The starting binder covered a largely nonpolar surface near the C-terminus of its target, an HTH araC/xylS-type domain-containing protein from a Lachnospiraceae bacterium.

Target sequence: MQEDDLKESPGMIRREVYEAHRYITEHFMEPLTWENVADHIGLSGNYLRSLYMEVYAESLSHTITDCRMRFAARLLVTTTRQVQEIGDEAMFGDTAYFCRKFKAWYGMTPTQYRKKYSCVGNCENFVERIRAAGEE

Starting minibinder, 66 residues: GEEEGRRVAREVYEKVKASVDPYRMPTPDDLIKIIAKNITPEELEELAKSPAAFNEFIKELYSLLN

Predicted structure:
């Protein structure tokens, strides 16, 4: 049951904000505005924006960038595609910009991220990380 | 072999998915800790013997970071 803990917050309507976030994560490759997201939810754009800022403290643009970064990060760790190809698929268009933005977002370059977290051809290191975490 | 690895992977995946807050996603390092809390050493050894099952398991888990 995924919805049970929200009742503890006094007077806040959080379900609509979480649904807006989900809609953004499903449509982040499309042009999004507060107005078209709010239309899906059944709220005005201004009202949704204020609720969203209260819950996430993030702009729409920041949320979209986060979605694109997560998409890129997933491709880095699940495929062998070139960094340039991944940046293009994540809608950045310029590989140098993508790499700088990725490093700012994750604290390491796409190549470093792949090396640390890739599940393709490096499962022994991943097993050891899980084992070590279980011993703590 | 691989069939047993897939069974273990499926069981652990459901436990990890239930432990992840869908509205406040973990970092990859946090995900490793959640996996560790939801897998026995015997299950981990079975997955380690099953590289295809393990690869698919990790791909499915990383989809939770979206």
């Amino acid at each position: 049951m995924q919805e049970d803990d929200l009742k503890e917050s006094p007077g806040m309507i959080r379900r609509e904000v979480y649904e807006a976030h989900r809609y953004i994560t499903e449509h982040f490759m499309e042009p999004l505005t507060w107005e078209n997201v709010a239309d899906h939810i059944g709220l005005s754009g201004n009202y949704l924006r204020s609720l969203y800022m209260e819950v996430y403290a993030e702009s729409l643009s920041h949320t979209i960038t986060d979605c694109r970064m997560r998409f890129a990060a997933r491709l880095l760790v699940t495929t062998t595609r070139q960094v340039q190809e991944i940046g293009d698929e994540a809608m950045f268009g310029d590989t140098a910009y993508f790499c700088r933005k990725f490093k700012a977002w994750y604290g390491m370059t796409p190549t470093q991220y792949r090396k640390k977290y890739s599940c393709v051809g490096n499962c022994e290191n991943f097993v050891e990380r899980i084992r070590a975490a279980g011993e703590e | 072999g691989e069939e047993e690895g897939r069974r273990v992977a499926r069981e652990v995946y459901e436990k990890v998915k239930a432990s992840v807050d869908p509205y406040r996603m973990p970092t990859p390092d946090d995900l490793i800790k959640i996996i560790a809390k939801n897998i026995t050493p015997e299950e981990l050894e079975e997955l380690a013997k099953s590289p295809a099952a393990f690869n698919e398991f990790i791909k499915e888990l990383y989809s939770l970071l979206n």

Binder helices 2, 3 and 4 lay against a helical patch formed by target F126, V127 and I130, while a binder loop reached toward target Y18 and R70. Each trial modified the parent, the best design up to that point. All structures and binding effects here are computed predictions, not experimental findings.

## Trial 1: K33G/I35Y

In binder helix 2, K33 had no steady target contact, while I35 rested on target I130. Summary for K33G/I35Y: a predicted setback. No reliable pose emerged. Glycine can destabilize a helix and tyrosine may have crowded I130, but their effects were not separated.

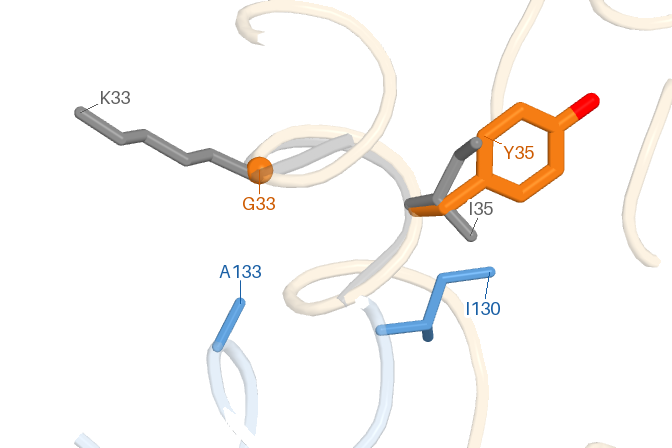
K33G/I35Y near target I130 and A133, with old side chains gray, new ones orange and target residues blue. Here and below, any dashes link polar atoms that lie close in one sampled model; some don't hold up in repeat predictions, and the text doesn't count them.

## Trial 2: I35L/A36R

Binder I35 and A36, in helix 2, touched target I130 and A133 respectively. Binding-wise, the I35L/A36R variant was predicted to be essentially unchanged, and the parent stayed. Leucine added target F126, while arginine hydrogen-bonded to the A133 backbone and formed a salt bridge with target E136. Lost helix 3 contacts may have offset these gains.

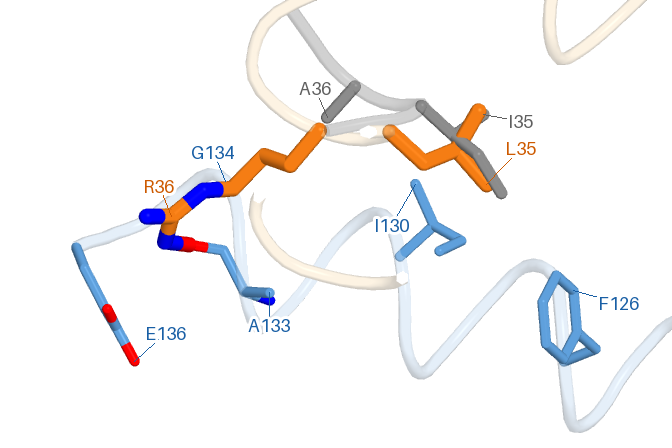
I35L/A36R with target F126, I130, A133 and E136.

## Trial 3: A48I/K59T

Binder A48, in helix 3, lay against target V127; K59, in helix 4, had no steady partner. The modeled complex suggested that A48I/K59T left binding about the same, so neither was kept. Isoleucine only grazed target V127 and R131, and threonine target T78, apparently burying little useful surface.

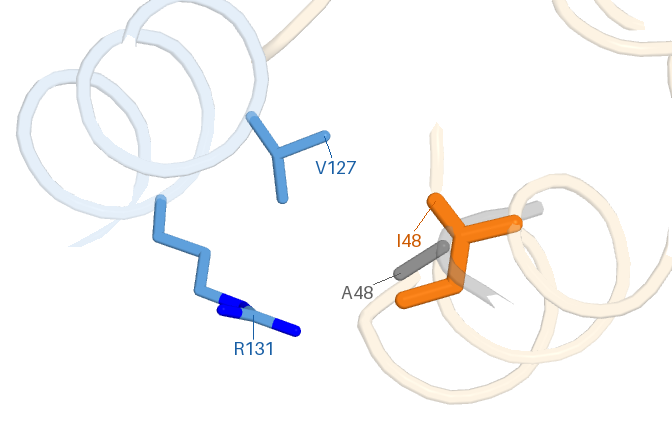
A48I beside target V127 and R131.

## Trial 4: Y23K

Binder Y23, in the loop, leaned on target Y18. Summary for Y23K: a setback in the prediction. The variant could not be placed with confidence. In this parent, the aromatic contact probably helped hold the loop in a way that a flexible, charged lysine could not.

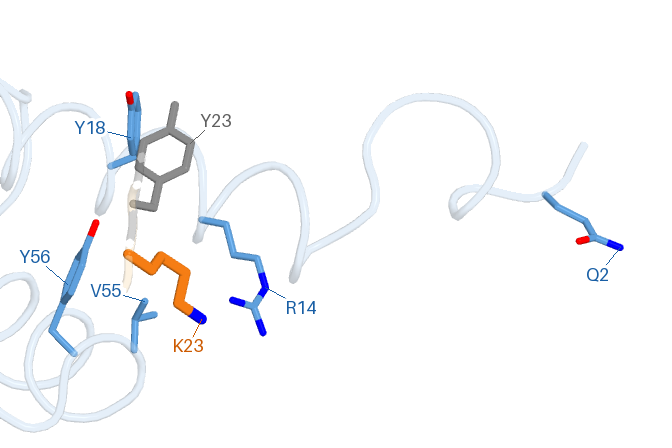
Y23K near target R14, Y18 and Y56.

## Trial 5: A18P/M25Q

In the binder loop, A18 had no steady contact and M25 lay against target R70. Binding-wise, the A18P/M25Q variant was predicted to be greatly improved, and it became the parent.

The Q25 backbone hydrogen-bonded to target R70, and binder R24 gained a hydrogen bond to target H21. Binder Y23 moved from target Y18 to R22 and T25, while binder Y62 lost its bond to the target Y117 backbone. P18 made no steady contact but may have stiffened the loop. Either substitution could have driven the rearrangement.

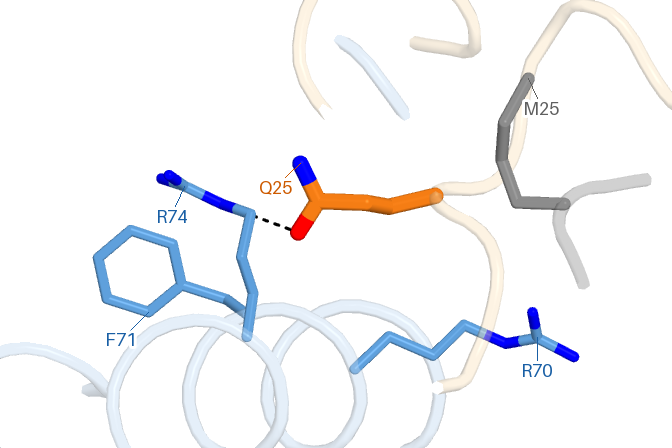
M25Q with target R70, F71 and R74, the old binder superimposed on the new pose.

## Trial 6: L44K/K59Y

Binder L44, in helix 3, covered target V127 and I130, and K59 now touched target T78. The modeled complex suggested that L44K/K59Y loosened binding greatly. No dependable pose was found. Placing a charge against nonpolar side chains was a plausible cause, though the tyrosine may have contributed.

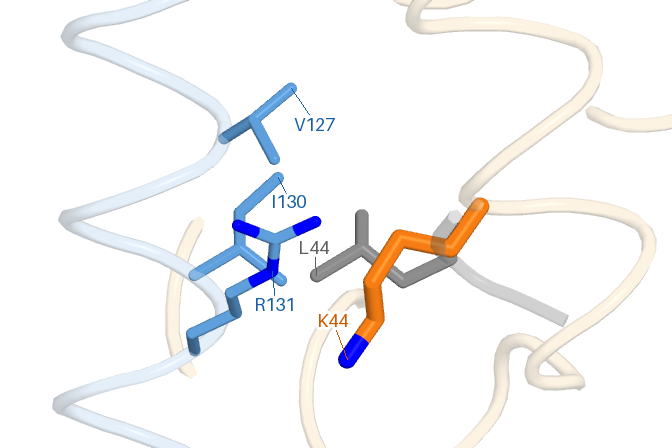
L44K near target V127, I130 and R131.

## Trial 7: P28F/Y62S

Binder P28, in helix 2, nestled against target V77, Y113 and Y117; Y62, in helix 4, met target R74 and T78. Summary for P28F/Y62S: a large predicted setback. Phenylalanine reached target R74 and F126 but left Y113, and serine traded its packing for a hydrogen bond to R74. Losing either the compact proline or the aromatic ring could have spoiled the fit.

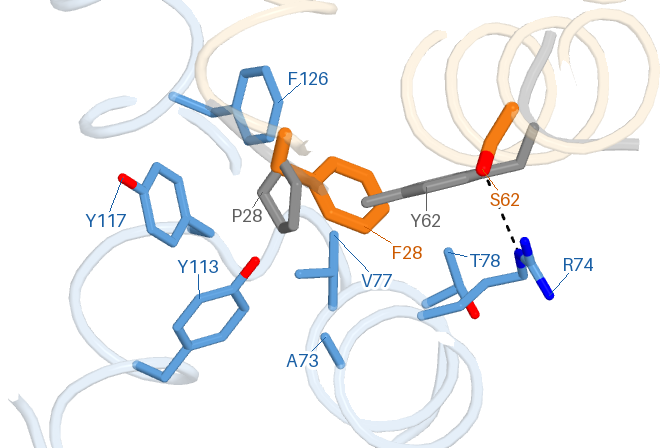
P28F/Y62S among target R74, V77, T78, Y113 and Y117.

## Trial 8: D29E/L44K/F54Y

Binder D29, in helix 2, hydrogen-bonded to target Y117, and L44 covered target V127 and I130. F54, in helix 4, sat among target C119, C123, F126 and V127. Binding-wise, the D29E/L44K/F54Y variant was predicted to be severely impaired. Glutamate lost the hydrogen bond, lysine had no steady partner, and tyrosine retained just V127. Added polarity probably suited this greasy patch poorly, although no substitution was isolated.

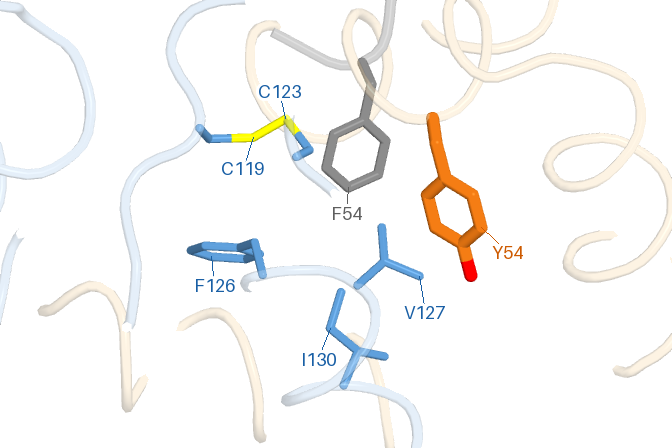
F54Y with target C119, C123, F126 and V127.

## Trial 9: I58E

Binder I58, in helix 4, pressed against target C119 and F126. The modeled complex suggested that I58E weakened binding sharply, and the pose became uncertain. Burying a carboxylate here would likely strip away its water without supplying a compensating charge.

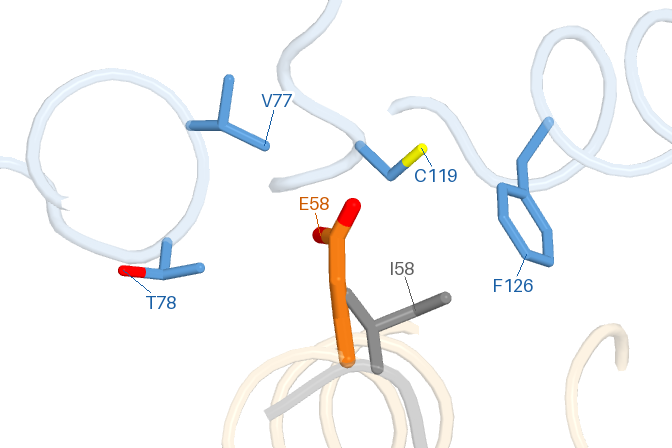
I58E near target V77, C119 and F126.

## Trial 10: Q25M/I32A

Binder Q25 bonded through its backbone to target R70, while I32, in helix 2, spanned target Y117, F126, R129 and I130. Summary for Q25M/I32A: a predicted setback. Methionine kept the backbone bond and added packing, but alanine no longer reached Y117 or F126. Binder R24 also released target H21. Either loss could have outweighed the new packing.

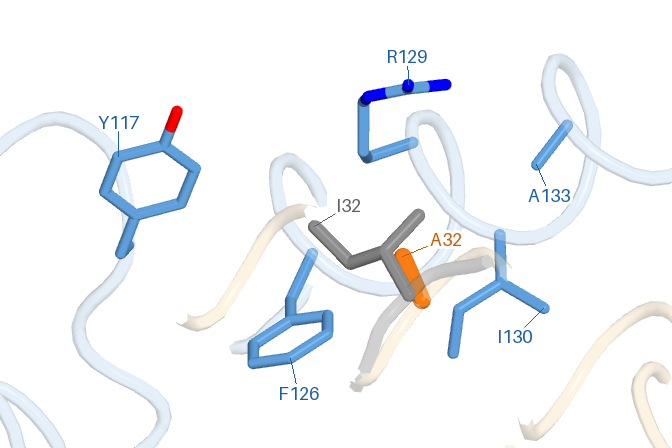
I32A with target Y117, F126, R129 and I130.

## Trial 11: S19G/N55Q/Y62F

Binder S19, in the loop, had no steady contact. In helix 4, N55 touched target V120, and Y62 target R74 and T78. Binding-wise, the S19G/N55Q/Y62F variant was predicted to be improved, and all three were carried forward.

Glutamine met target C119 and hydrogen-bonded to the G121 backbone, plausibly through its longer reach. Phenylalanine preserved the packing, suggesting that the hydroxyl was dispensable, and glycine made no steady contact. Their individual shares remained unknown.

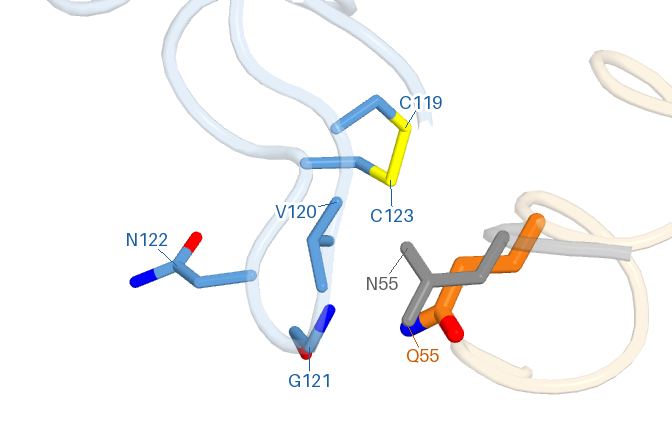
N55Q beside target C119, V120 and G121.

## Trial 12: L31H/I35M

In binder helix 2, L31 brushed target F126 and I35 rested on target I130. The modeled complex suggested that L31H/I35M loosened binding greatly, with no trustworthy pose. Polar histidine may have disturbed the binder's own packing, or flexible methionine may have fitted less well than isoleucine or leucine.

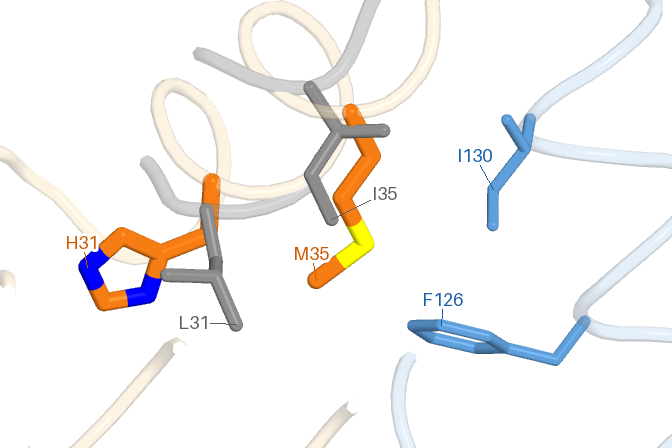
L31H/I35M near target F126 and I130.

## Trial 13: F54W/Q55R

Binder F54 was surrounded by target C119, C123, F126, V127 and I130, while Q55 touched C119 and bonded to the target G121 backbone. Summary for F54W/Q55R: a major predicted setback. No convincing pose resulted. Both replacements were larger, so crowding was a reasonable explanation, but an unconfirmed one.

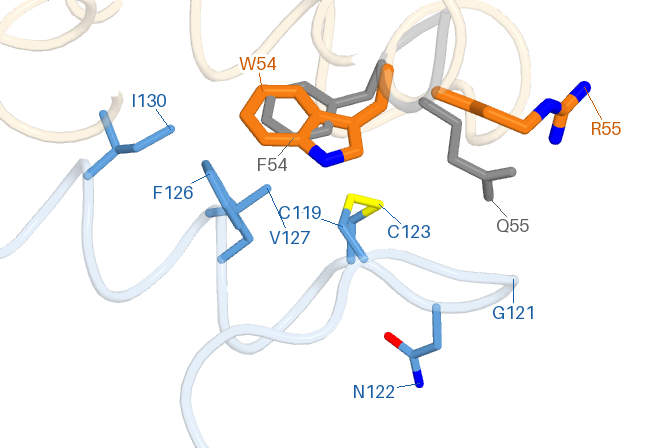
F54W/Q55R near target C119, G121, C123 and F126, the variant superimposed on the parent's pose.

## Trial 14: D30E

Binder D30, in helix 2, formed a salt bridge with target R70. Binding-wise, the D30E variant was predicted to be improved, and it replaced the parent.

Glutamate kept the bridge. Meanwhile binder V20 gained contact with target Y18, binder D21 hydrogen-bonded to target Y56, and binder Q25 to target R74. The extra methylene may have let the loop settle while preserving the charge pair.

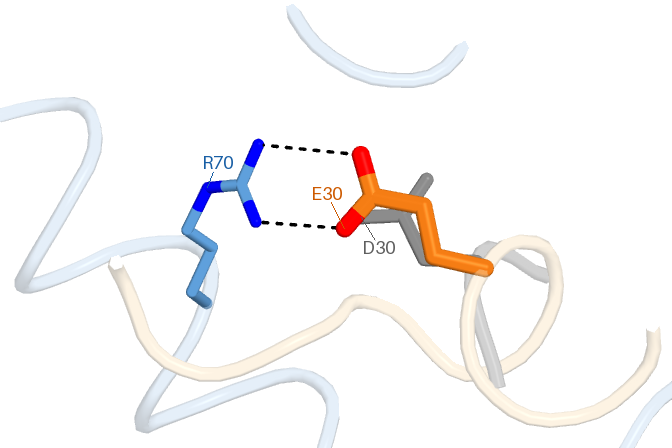
D30E with target R70.

## Trial 15: Y23K/A52E

Binder Y23 by now only grazed target H21, and A52, in helix 4, had no steady contact. The modeled complex suggested that Y23K/A52E tightened binding, and both were kept.

Lysine likewise grazed H21 and glutamate found no steady partner, so contacts did not explain the gain. Y23K had fared poorly in trial 4, when the tyrosine lay on target Y18. Other loop residues now held Y18, which probably made the ring expendable.

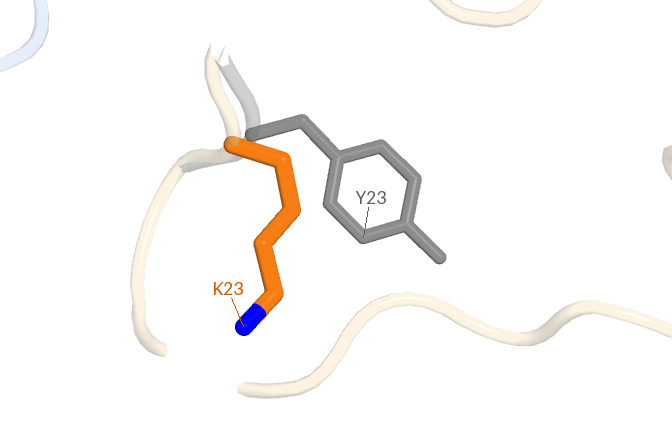
Y23K, with no target residue close enough to be drawn.

## Trial 16: Q25F/I58F

Binder Q25 hydrogen-bonded to target R74 and, through its backbone, to R70; I58 lay against target F126. Summary for Q25F/I58F: a large predicted setback. F25 lost those bonds, F58 spread onto target V77, Y117 and C119, and the pose shifted, taking the loop off target Y18 and Y56. The rings apparently could not both fit the earlier arrangement.

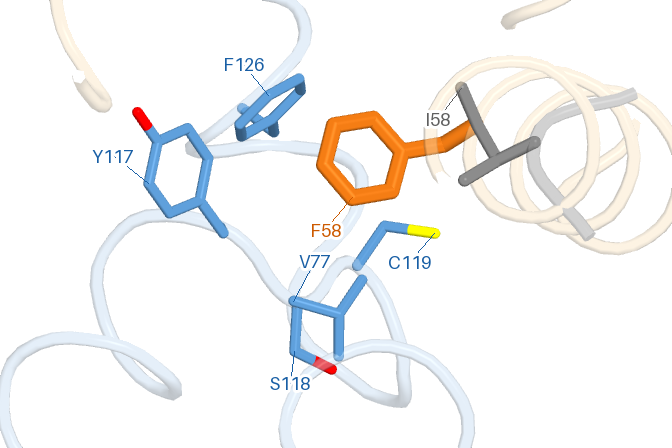
I58F among target V77, Y117, C119 and F126.

## Trial 17: D29G/E45I

Binder D29 touched target Y117, and E45, in helix 3, formed a salt bridge with target R131. Binding-wise, the D29G/E45I variant was predicted to be strongly impaired. The glycine backbone bonded to target Y113, but isoleucine made no steady contact. The pose moved, and binder D21 left target Y18 and Y56. The missing salt bridge or a more flexible helix 2 could have been responsible.

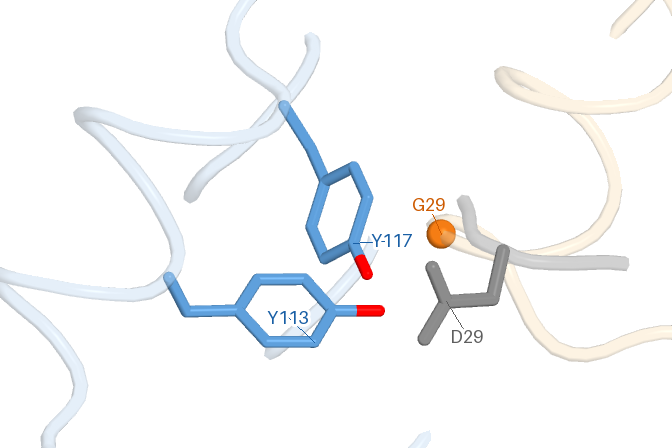
D29G near target Y113 and Y117.

## Trial 18: Q25M/I32E

Binder Q25 bonded to target R70 and R74, and I32 spanned target Y117, F126, R129 and I130. The modeled complex suggested that Q25M/I32E loosened binding considerably. Methionine lost the hydrogen bond to R74, while glutamate left Y117 and formed a salt bridge with R129. That bridge may not have repaid the cost of a charge beside F126 and I130, though Q25M again confounded the comparison.

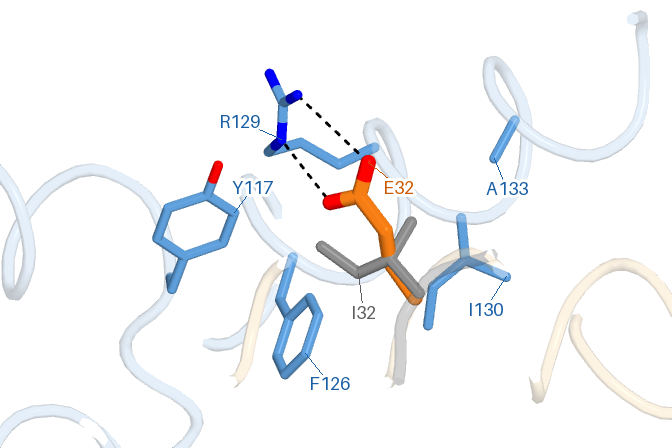
I32E with target Y117, F126, R129 and I130.

## Trial 19: P28I/L31V

Binder P28 fitted against target A73, V77, Y113 and Y117, and L31 brushed target F126. Summary for P28I/L31V: a predicted setback. Isoleucine exchanged A73 for F126, and valine lost steady contact. Binder Q25 lost its bond to target R74, and binder T27 left target Y106. As in trial 7, proline may have been important for shaping the start of helix 2.

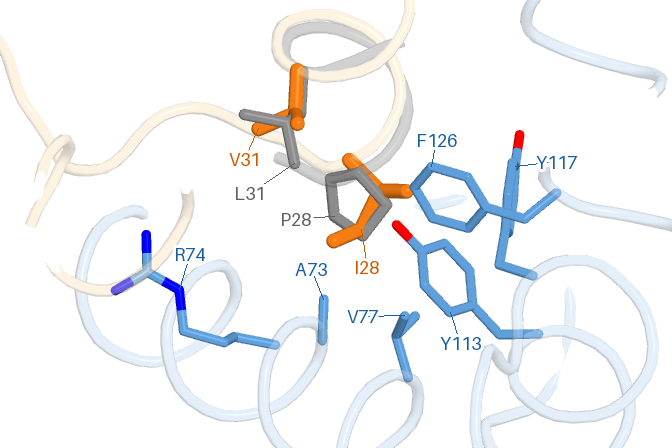
P28I/L31V among target A73, V77, Y113, Y117 and F126.

## What the predictions favor

The best design came from trial 15 and carried A18P/S19G/Y23K/M25Q/D30E/A52E/N55Q/Y62F. Its interface was confidently modeled, and its predicted binding was far better than that of the starting design.

Final binder sequence: GEEEGRRVAREVYEKVKPGVDPKRQPTPDELIKIIAKNITPEELEELAKSPEAFQEFIKELFSLLN

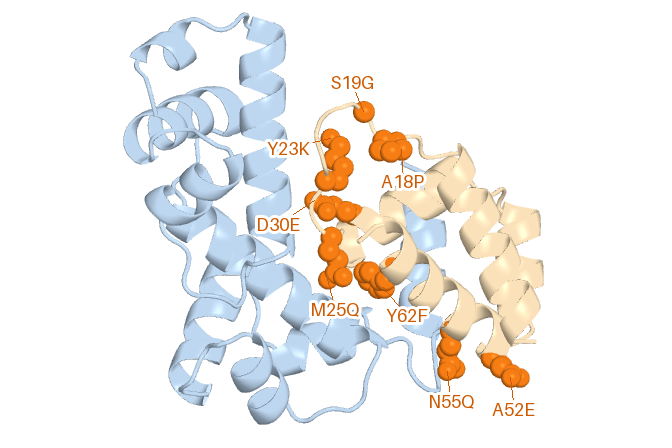
The final complex, with the target pale blue, the binder pale orange and side chains that differ from the start as orange spheres.

The predictions favored a nonpolar center: binder I32, I35, L44, F54 and I58 over target F126, V127 and I130, with leucine apparently tolerated at position 35. Beside it, they favored compact P28 against target Y113 and Y117, and an aromatic ring at binder position 62 against target R74 and T78.

Around that center, the favored design used polar partners. Binder E30 paired with target R70, E45 with target R131, Q25 with target R70 and R74, and Q55 with the target G121 backbone. In the loop, binder D21 bonded to target Y56, while binder R24 engaged target H21, E58 and D66.

The predictions argued against charges in the center, most directly at binder position 58. Larger rings at positions 28, 35, 54 and 58 and glycine in helix 2 also looked unfavorable, though each was tested alongside other substitutions. Extra contacts alone did not ensure better predicted binding, especially when the loop lost its hold.